The target is a bacterial DUF559 domain-containing protein.

Target sequence: MSALATRFLSLWKVAGGPELVAEHAFHPTRKWRFDFACKAARCAIELDGGAFLQFGGRHGRGMGMVKDCEKYRAAADLGWRIWRFTTKCITTEAVAMTAQSFRMAIKERKK

Starting minibinder sequence: MTEEEAEESIDLILELDPGVSIEKLIDLMNKLISFAEELIKDKDTSEEDVIEYKKKIEDFKKLKAVLEVRLKEEQ

Every structure and binding effect described here is computed, and none has been measured.

The first mutant changes phenylalanine 60 to histidine, and is predicted to bind the target worse than the starting design. Phe60, in the binder's third helix, rests against the target's Ala15, whereas histidine finds no steady partner. The binder's Leu32 and Asp42 also lose their packing on target Ala96 and Lys107. A smaller, more polar ring probably suits the nonpolar alanine less well. The starting sequence remains the working design, the best so far and the base for each new mutant.

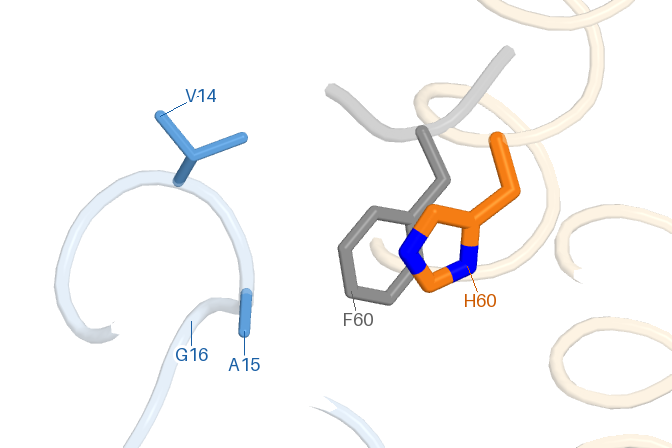
Phenylalanine 60 to histidine near target Val14, Ala15 and Gly16, with the old side chain gray, the new one orange and target residues blue. Here and below, any dashes link polar atoms that lie close in one sampled model; the text follows the consensus of the predictions, so the two can differ.

Changing phenylalanine 60 to tyrosine is likely detrimental to binding, relative to the working design. Tyrosine only grazes target Ala15 and Arg103, and a new salt bridge from binder Asp44 to target Lys111 does not compensate. The added hydroxyl may keep the ring from settling where phenylalanine does, so Phe60 stays.

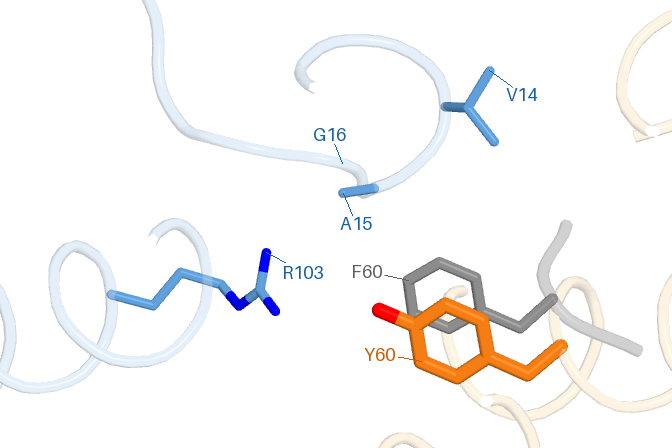
Phenylalanine 60 to tyrosine, with target Val14, Ala15, Gly16 and Arg103.

With isoleucine 13 to leucine and leucine 32 to lysine, the complex is likely far looser, and both are discarded. In the working design, Ile13 in the first helix touches target Val14 and Thr92, and Leu32 in the second covers target Ala96. The mutant cannot be placed on the target with confidence, so its contacts are unknown. Burying a charge against alanine could be costly, but the two replacements are not separated here.

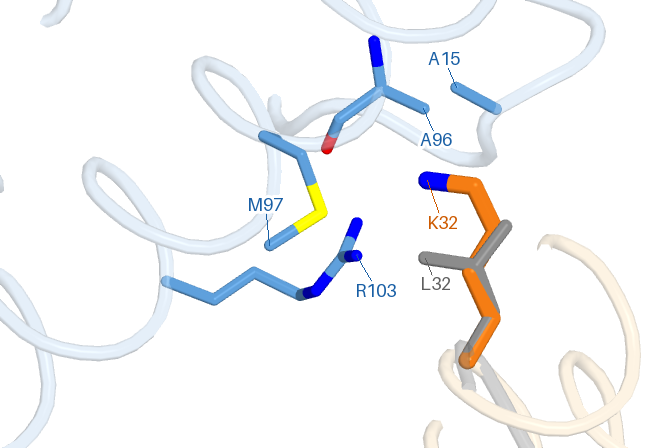
Leucine 32 to lysine, laid onto the earlier design's pose, with target Ala15, Ala96, Met97 and Arg103.

The next mutant combines phenylalanine 35 to glutamine with lysine 43 to glutamate, and its predicted effect on affinity is detrimental. Phe35, in the second helix, spans target Met97 and Gln100, while glutamine reaches only Gln100. Binder position 43 lies in a loop and has no lasting target contact with either charge. The lost methionine contact may matter, though the charge reversal could also contribute. Neither replacement is kept.

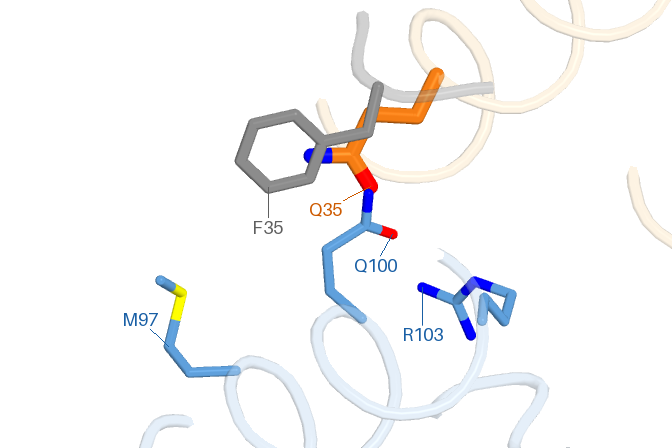
Phenylalanine 35 to glutamine, with target Met97, Gln100 and Arg103.

Following leucine 16 to glutamate and leucine 28 to isoleucine, the binder is expected to hold the target more tightly. In the first helix, Leu16 lies against target Arg7 and Leu11. Glutamate gives up Leu11 but stays on Arg7 and adds a hydrogen bond to it through the backbone. In the second helix, Ile28 keeps leucine's contacts with target Thr92 and Glu93 but releases Ala96, and elsewhere binder Leu12 meets target Ser10. An acid beside arginine is plausible chemistry, yet neither replacement can take the credit alone. Both enter the working design.

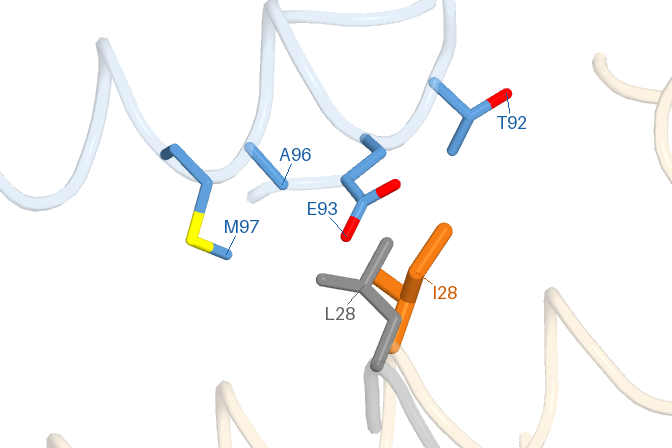
Leucine 28 to isoleucine, with target Thr92, Glu93, Ala96 and Met97.

For leucine 32 to asparagine, we would expect binding much weaker than the working design's. As with lysine here, no reliable binding arrangement emerges, and this time a single replacement is responsible. Target Ala96 offers only a methyl group, which leucine can cover but which cannot satisfy an amide's hydrogen bonds. The position appears to need a hydrophobic side chain, and Leu32 stays.

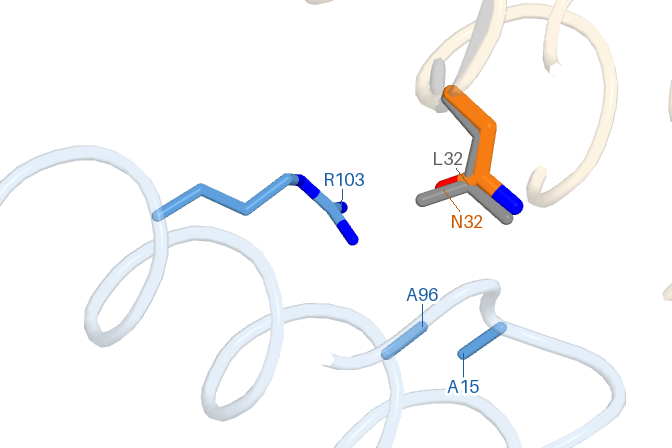
Leucine 32 to asparagine, laid onto the earlier design's pose, with target Ala15, Ala96 and Arg103.

The aspartate 44 to lysine mutant is predicted to bind worse and is dropped. Asp44, in the loop between the binder's second and third helices, only brushes target Lys107 and Lys111. The replacement puts a positive charge close to Lys111, and repulsion is the likely cost. Charge can matter even where there is little direct contact.

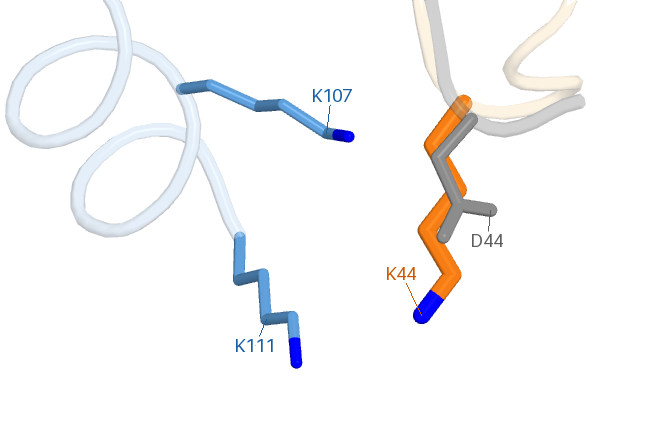
Aspartate 44 to lysine, with target Lys107 and Lys111.

Changing phenylalanine 35 to leucine is likely unfavorable for binding. Like glutamine, leucine holds target Gln100 but loses Met97, although binder Lys31 now touches that methionine. Being hydrophobic is apparently not enough to stand in for the ring in this setting, so the working design keeps Phe35.

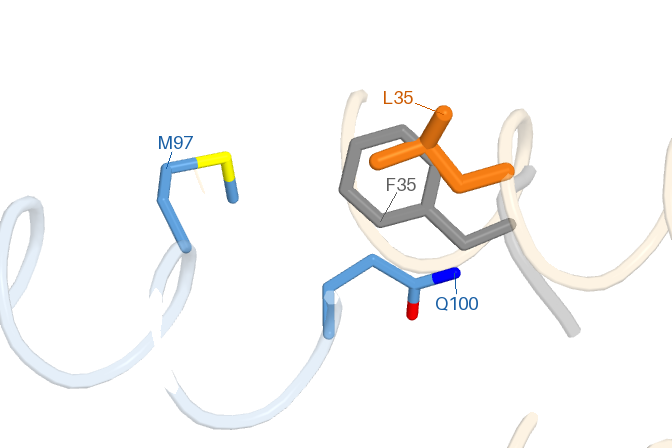
Phenylalanine 35 to leucine, with target Met97 and Gln100.

With phenylalanine 35 to tyrosine and aspartate 49 to glutamate, the complex is likely about as tight as the working design's. Tyrosine preserves the contacts with target Met97 and Gln100, and Glu49, in the third helix, preserves aspartate's salt bridge to target Lys110. A new hydrogen bond from binder Thr45 to target Lys107 brings no evident gain, and neither replacement is adopted.

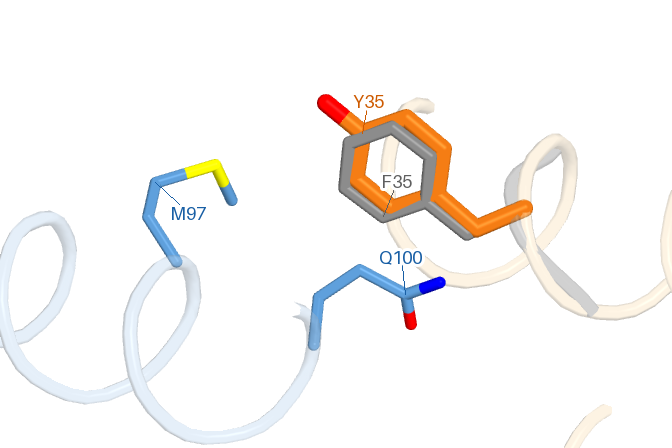
Phenylalanine 35 to tyrosine, with target Met97 and Gln100.

Another mutant pairs phenylalanine 35 to glutamine with phenylalanine 60 to histidine, and the predicted effect on affinity is strongly detrimental. Gln35 again retains only target Gln100. His60 trades packing on target Ala15 for a hydrogen bond to the backbone of target Val14, while binder Lys56 settles against target Gly16. These gains seemingly cannot repay the nonpolar contact lost at two sites, and the pair is discarded.

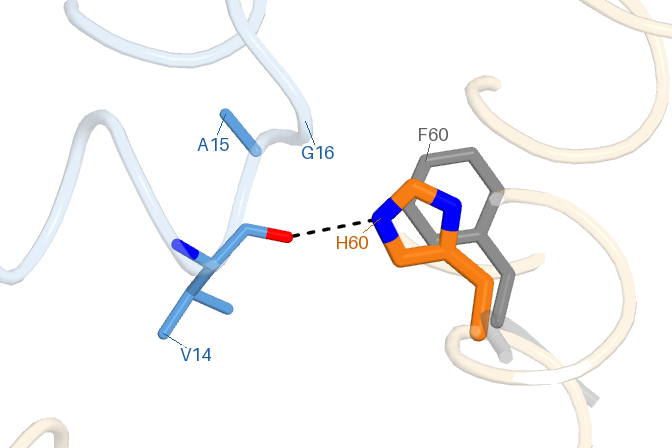
Phenylalanine 60 to histidine, with target Val14, Ala15 and Gly16.

Following phenylalanine 35 to tyrosine on its own, the binder should hold the target about as tightly as the working design does. The ring still covers target Met97 and Gln100, and the hydroxyl seems to be tolerated here, unlike at binder position 60. With nothing gained, Phe35 remains.

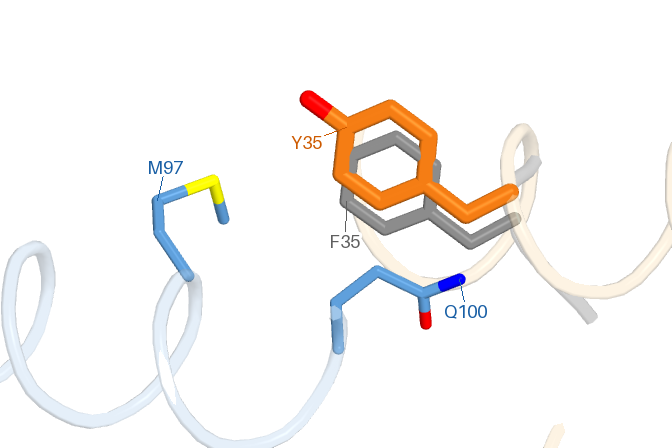
Phenylalanine 35 to tyrosine as a single replacement, with target Met97 and Gln100.

For isoleucine 13 to methionine, we would expect binding on par with the working design's. Methionine keeps target Val14 but loses Thr92, while binder Glu16 and Lys31 pick up target Leu11 and Met97, respectively. The position seems to accept more than one hydrophobic shape, and Ile13 is retained.

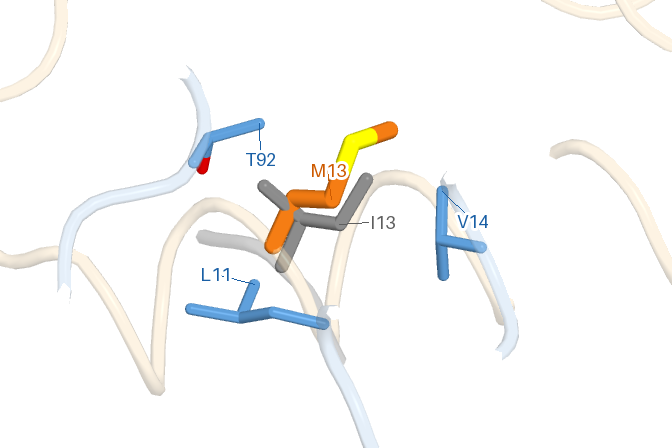
Isoleucine 13 to methionine, with target Leu11, Val14 and Thr92.

The aspartate 17 to glutamate mutant is predicted to bind far better and becomes the working design. Asp17, in the loop after the binder's first helix, touches target Thr91 and hydrogen bonds to both the backbone and the side chain of Thr92. Glutamate keeps all of this and also packs against Thr92.

The effects spread across the interface. In the third helix, binder Lys56 and Phe60 gain contact with target Gly16, and Leu63 with target Val14. Meanwhile binder Leu12 leaves target Ser10, the backbone hydrogen bond between binder Glu16 and target Arg7 disappears, and binder Lys31 loses its salt bridge to target Glu93. One extra methylene may let the carboxylate hold Thr92 while the rest of the binder seats more comfortably.

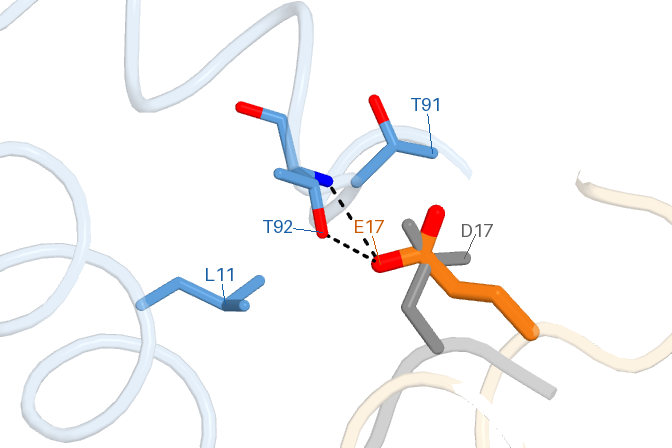
Aspartate 17 to glutamate, with target Leu11, Thr91 and Thr92.

Combining glutamate 16 to methionine with aspartate 42 to lysine is likely neutral for binding. Met16 stays on target Arg7, restores the backbone hydrogen bond and reaches target Leu11. Lys42, in a loop, still lies against target Lys107 but forfeits aspartate's salt bridge. Binder Asp44 takes over that bridge and Thr45 adds a hydrogen bond to the same lysine, which may cushion the charge reversal. The working design is unchanged.

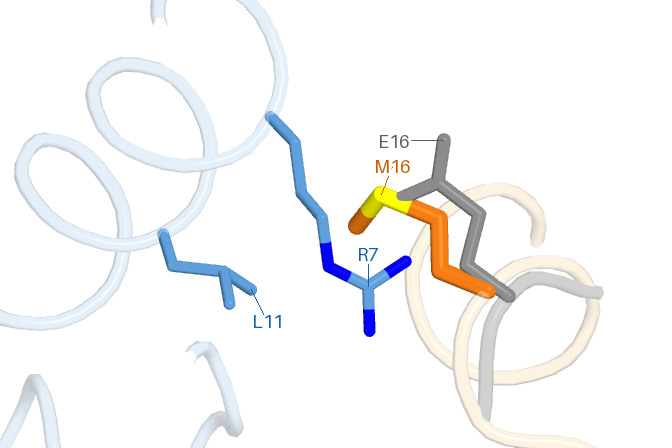
Glutamate 16 to methionine, with target Arg7 and Leu11.

With phenylalanine 60 to methionine, the complex is likely much looser. Phenylalanine now lies across target Ala15 and Gly16, whereas methionine only skims these and Val14. Other contacts rearrange, with binder Phe35 moving from target Met97 to Met104 and binder Asp42 losing its packing on target Lys107. Taken with histidine and tyrosine, this suggests that the spot wants a flat, wholly nonpolar ring, and Phe60 stays.

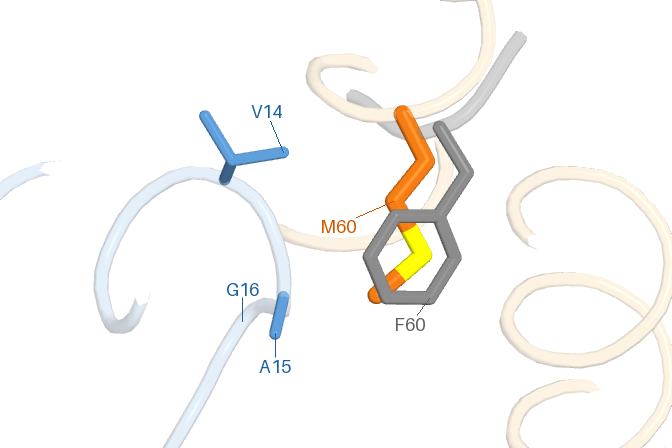
Phenylalanine 60 to methionine, with target Val14, Ala15 and Gly16.

For phenylalanine 35 to asparagine together with leucine 63 to phenylalanine, the predicted effect on affinity is beneficial. Asn35 keeps target Gln100 and loses Met97, while Phe63 takes over leucine's contact with target Val14. Binder Asp44 gains packing on target Lys107 as Leu39 loses it. The contacts do not readily explain the result, since earlier mutants that removed the ring at position 35 fared worse. The larger side chain at position 63 might compensate, but neither replacement is tested alone. Both join the working design.

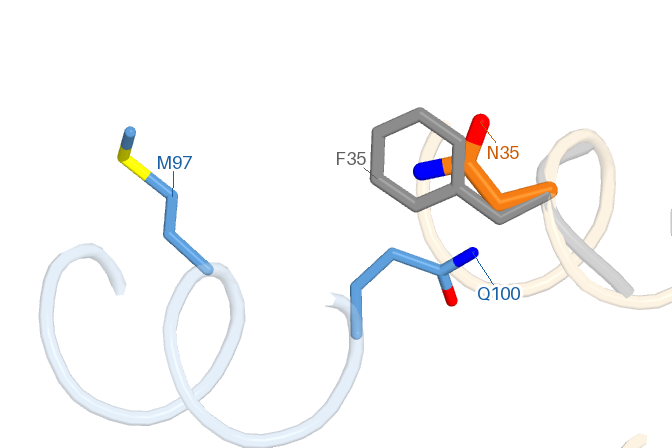
Phenylalanine 35 to asparagine, with target Met97 and Gln100.

Following isoleucine 28 to leucine and leucine 39 to glutamine, the binder is expected to hold the target far less tightly. Leu39, in the second helix, lies against target Arg103 and Met104, but glutamine makes no steady contact. Position 28 leaves target Thr92 and Glu93 and only brushes Val14, Ala15 and Ala96. The whole binder shifts, pulling its Leu32 off target Ala96 and breaking the salt bridge from its Lys24 to target Glu93. Because the starting design accommodates Leu28, the polar residue at 39 is the likelier cause, though this is not isolated. Both are discarded.

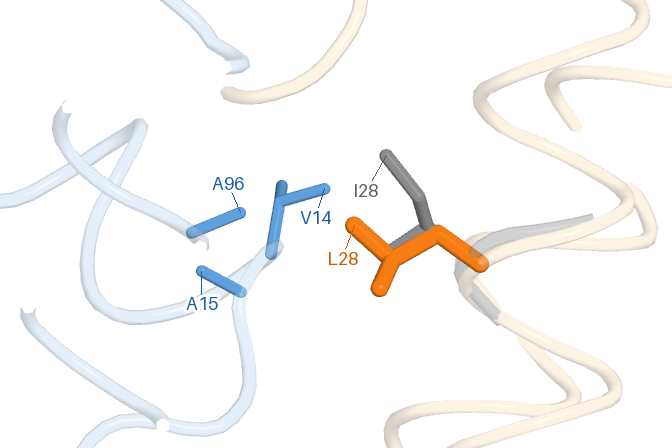
Isoleucine 28 to leucine, with the old binder laid onto the new pose and target Val14, Ala15 and Ala96 drawn.

The best design overall carries leucine 16 to glutamate, aspartate 17 to glutamate, leucine 28 to isoleucine, phenylalanine 35 to asparagine and leucine 63 to phenylalanine. It is predicted to bind far better than the starting design, and its interface is modelled with confidence.

Final sequence: MTEEEAEESIDLILEEEPGVSIEKLIDIMNKLISNAEELIKDKDTSEEDVIEYKKKIEDFKKFKAVLEVRLKEEQ

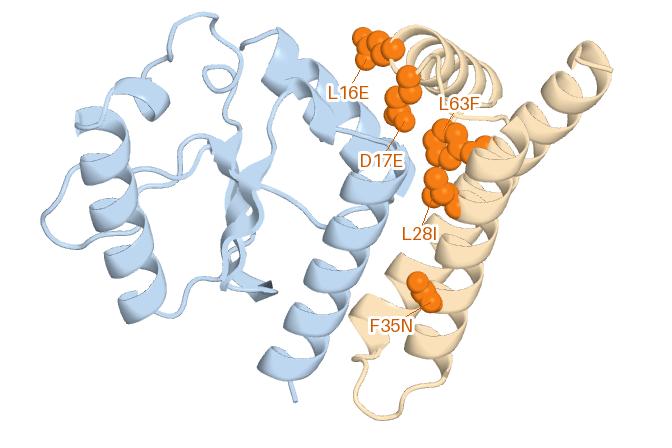
The whole final complex, with the target pale blue, the binder pale orange and side chains that differ from the start as orange spheres.

The predictions favor a binder that grips target Thr91 and Thr92 with glutamate at position 17, the clearest single improvement. They also favor nonpolar cover for the target's small residues, with Leu32 on Ala96, Phe60 on Ala15 and Gly16, and Ile13 and Phe63 on Val14. Less directly, they support binder Ile28 against target Thr92 and Glu93, and binder Leu39 against target Arg103 and Met104. Position 35, facing target Gln100, accepts phenylalanine or tyrosine, or asparagine in the company of Phe63.

Around these contacts, the favored design matches the target's charges. Binder Glu16 pairs with target Arg7, Asp42 with Lys107, Asp49 with Lys110 and Lys24 with Glu93, although positions 16 and 42 show some tolerance. The predictions argue against polar side chains at binder position 32 and probably 39, against histidine, tyrosine or methionine at 60, and against a positive charge at 44, beside target Lys111.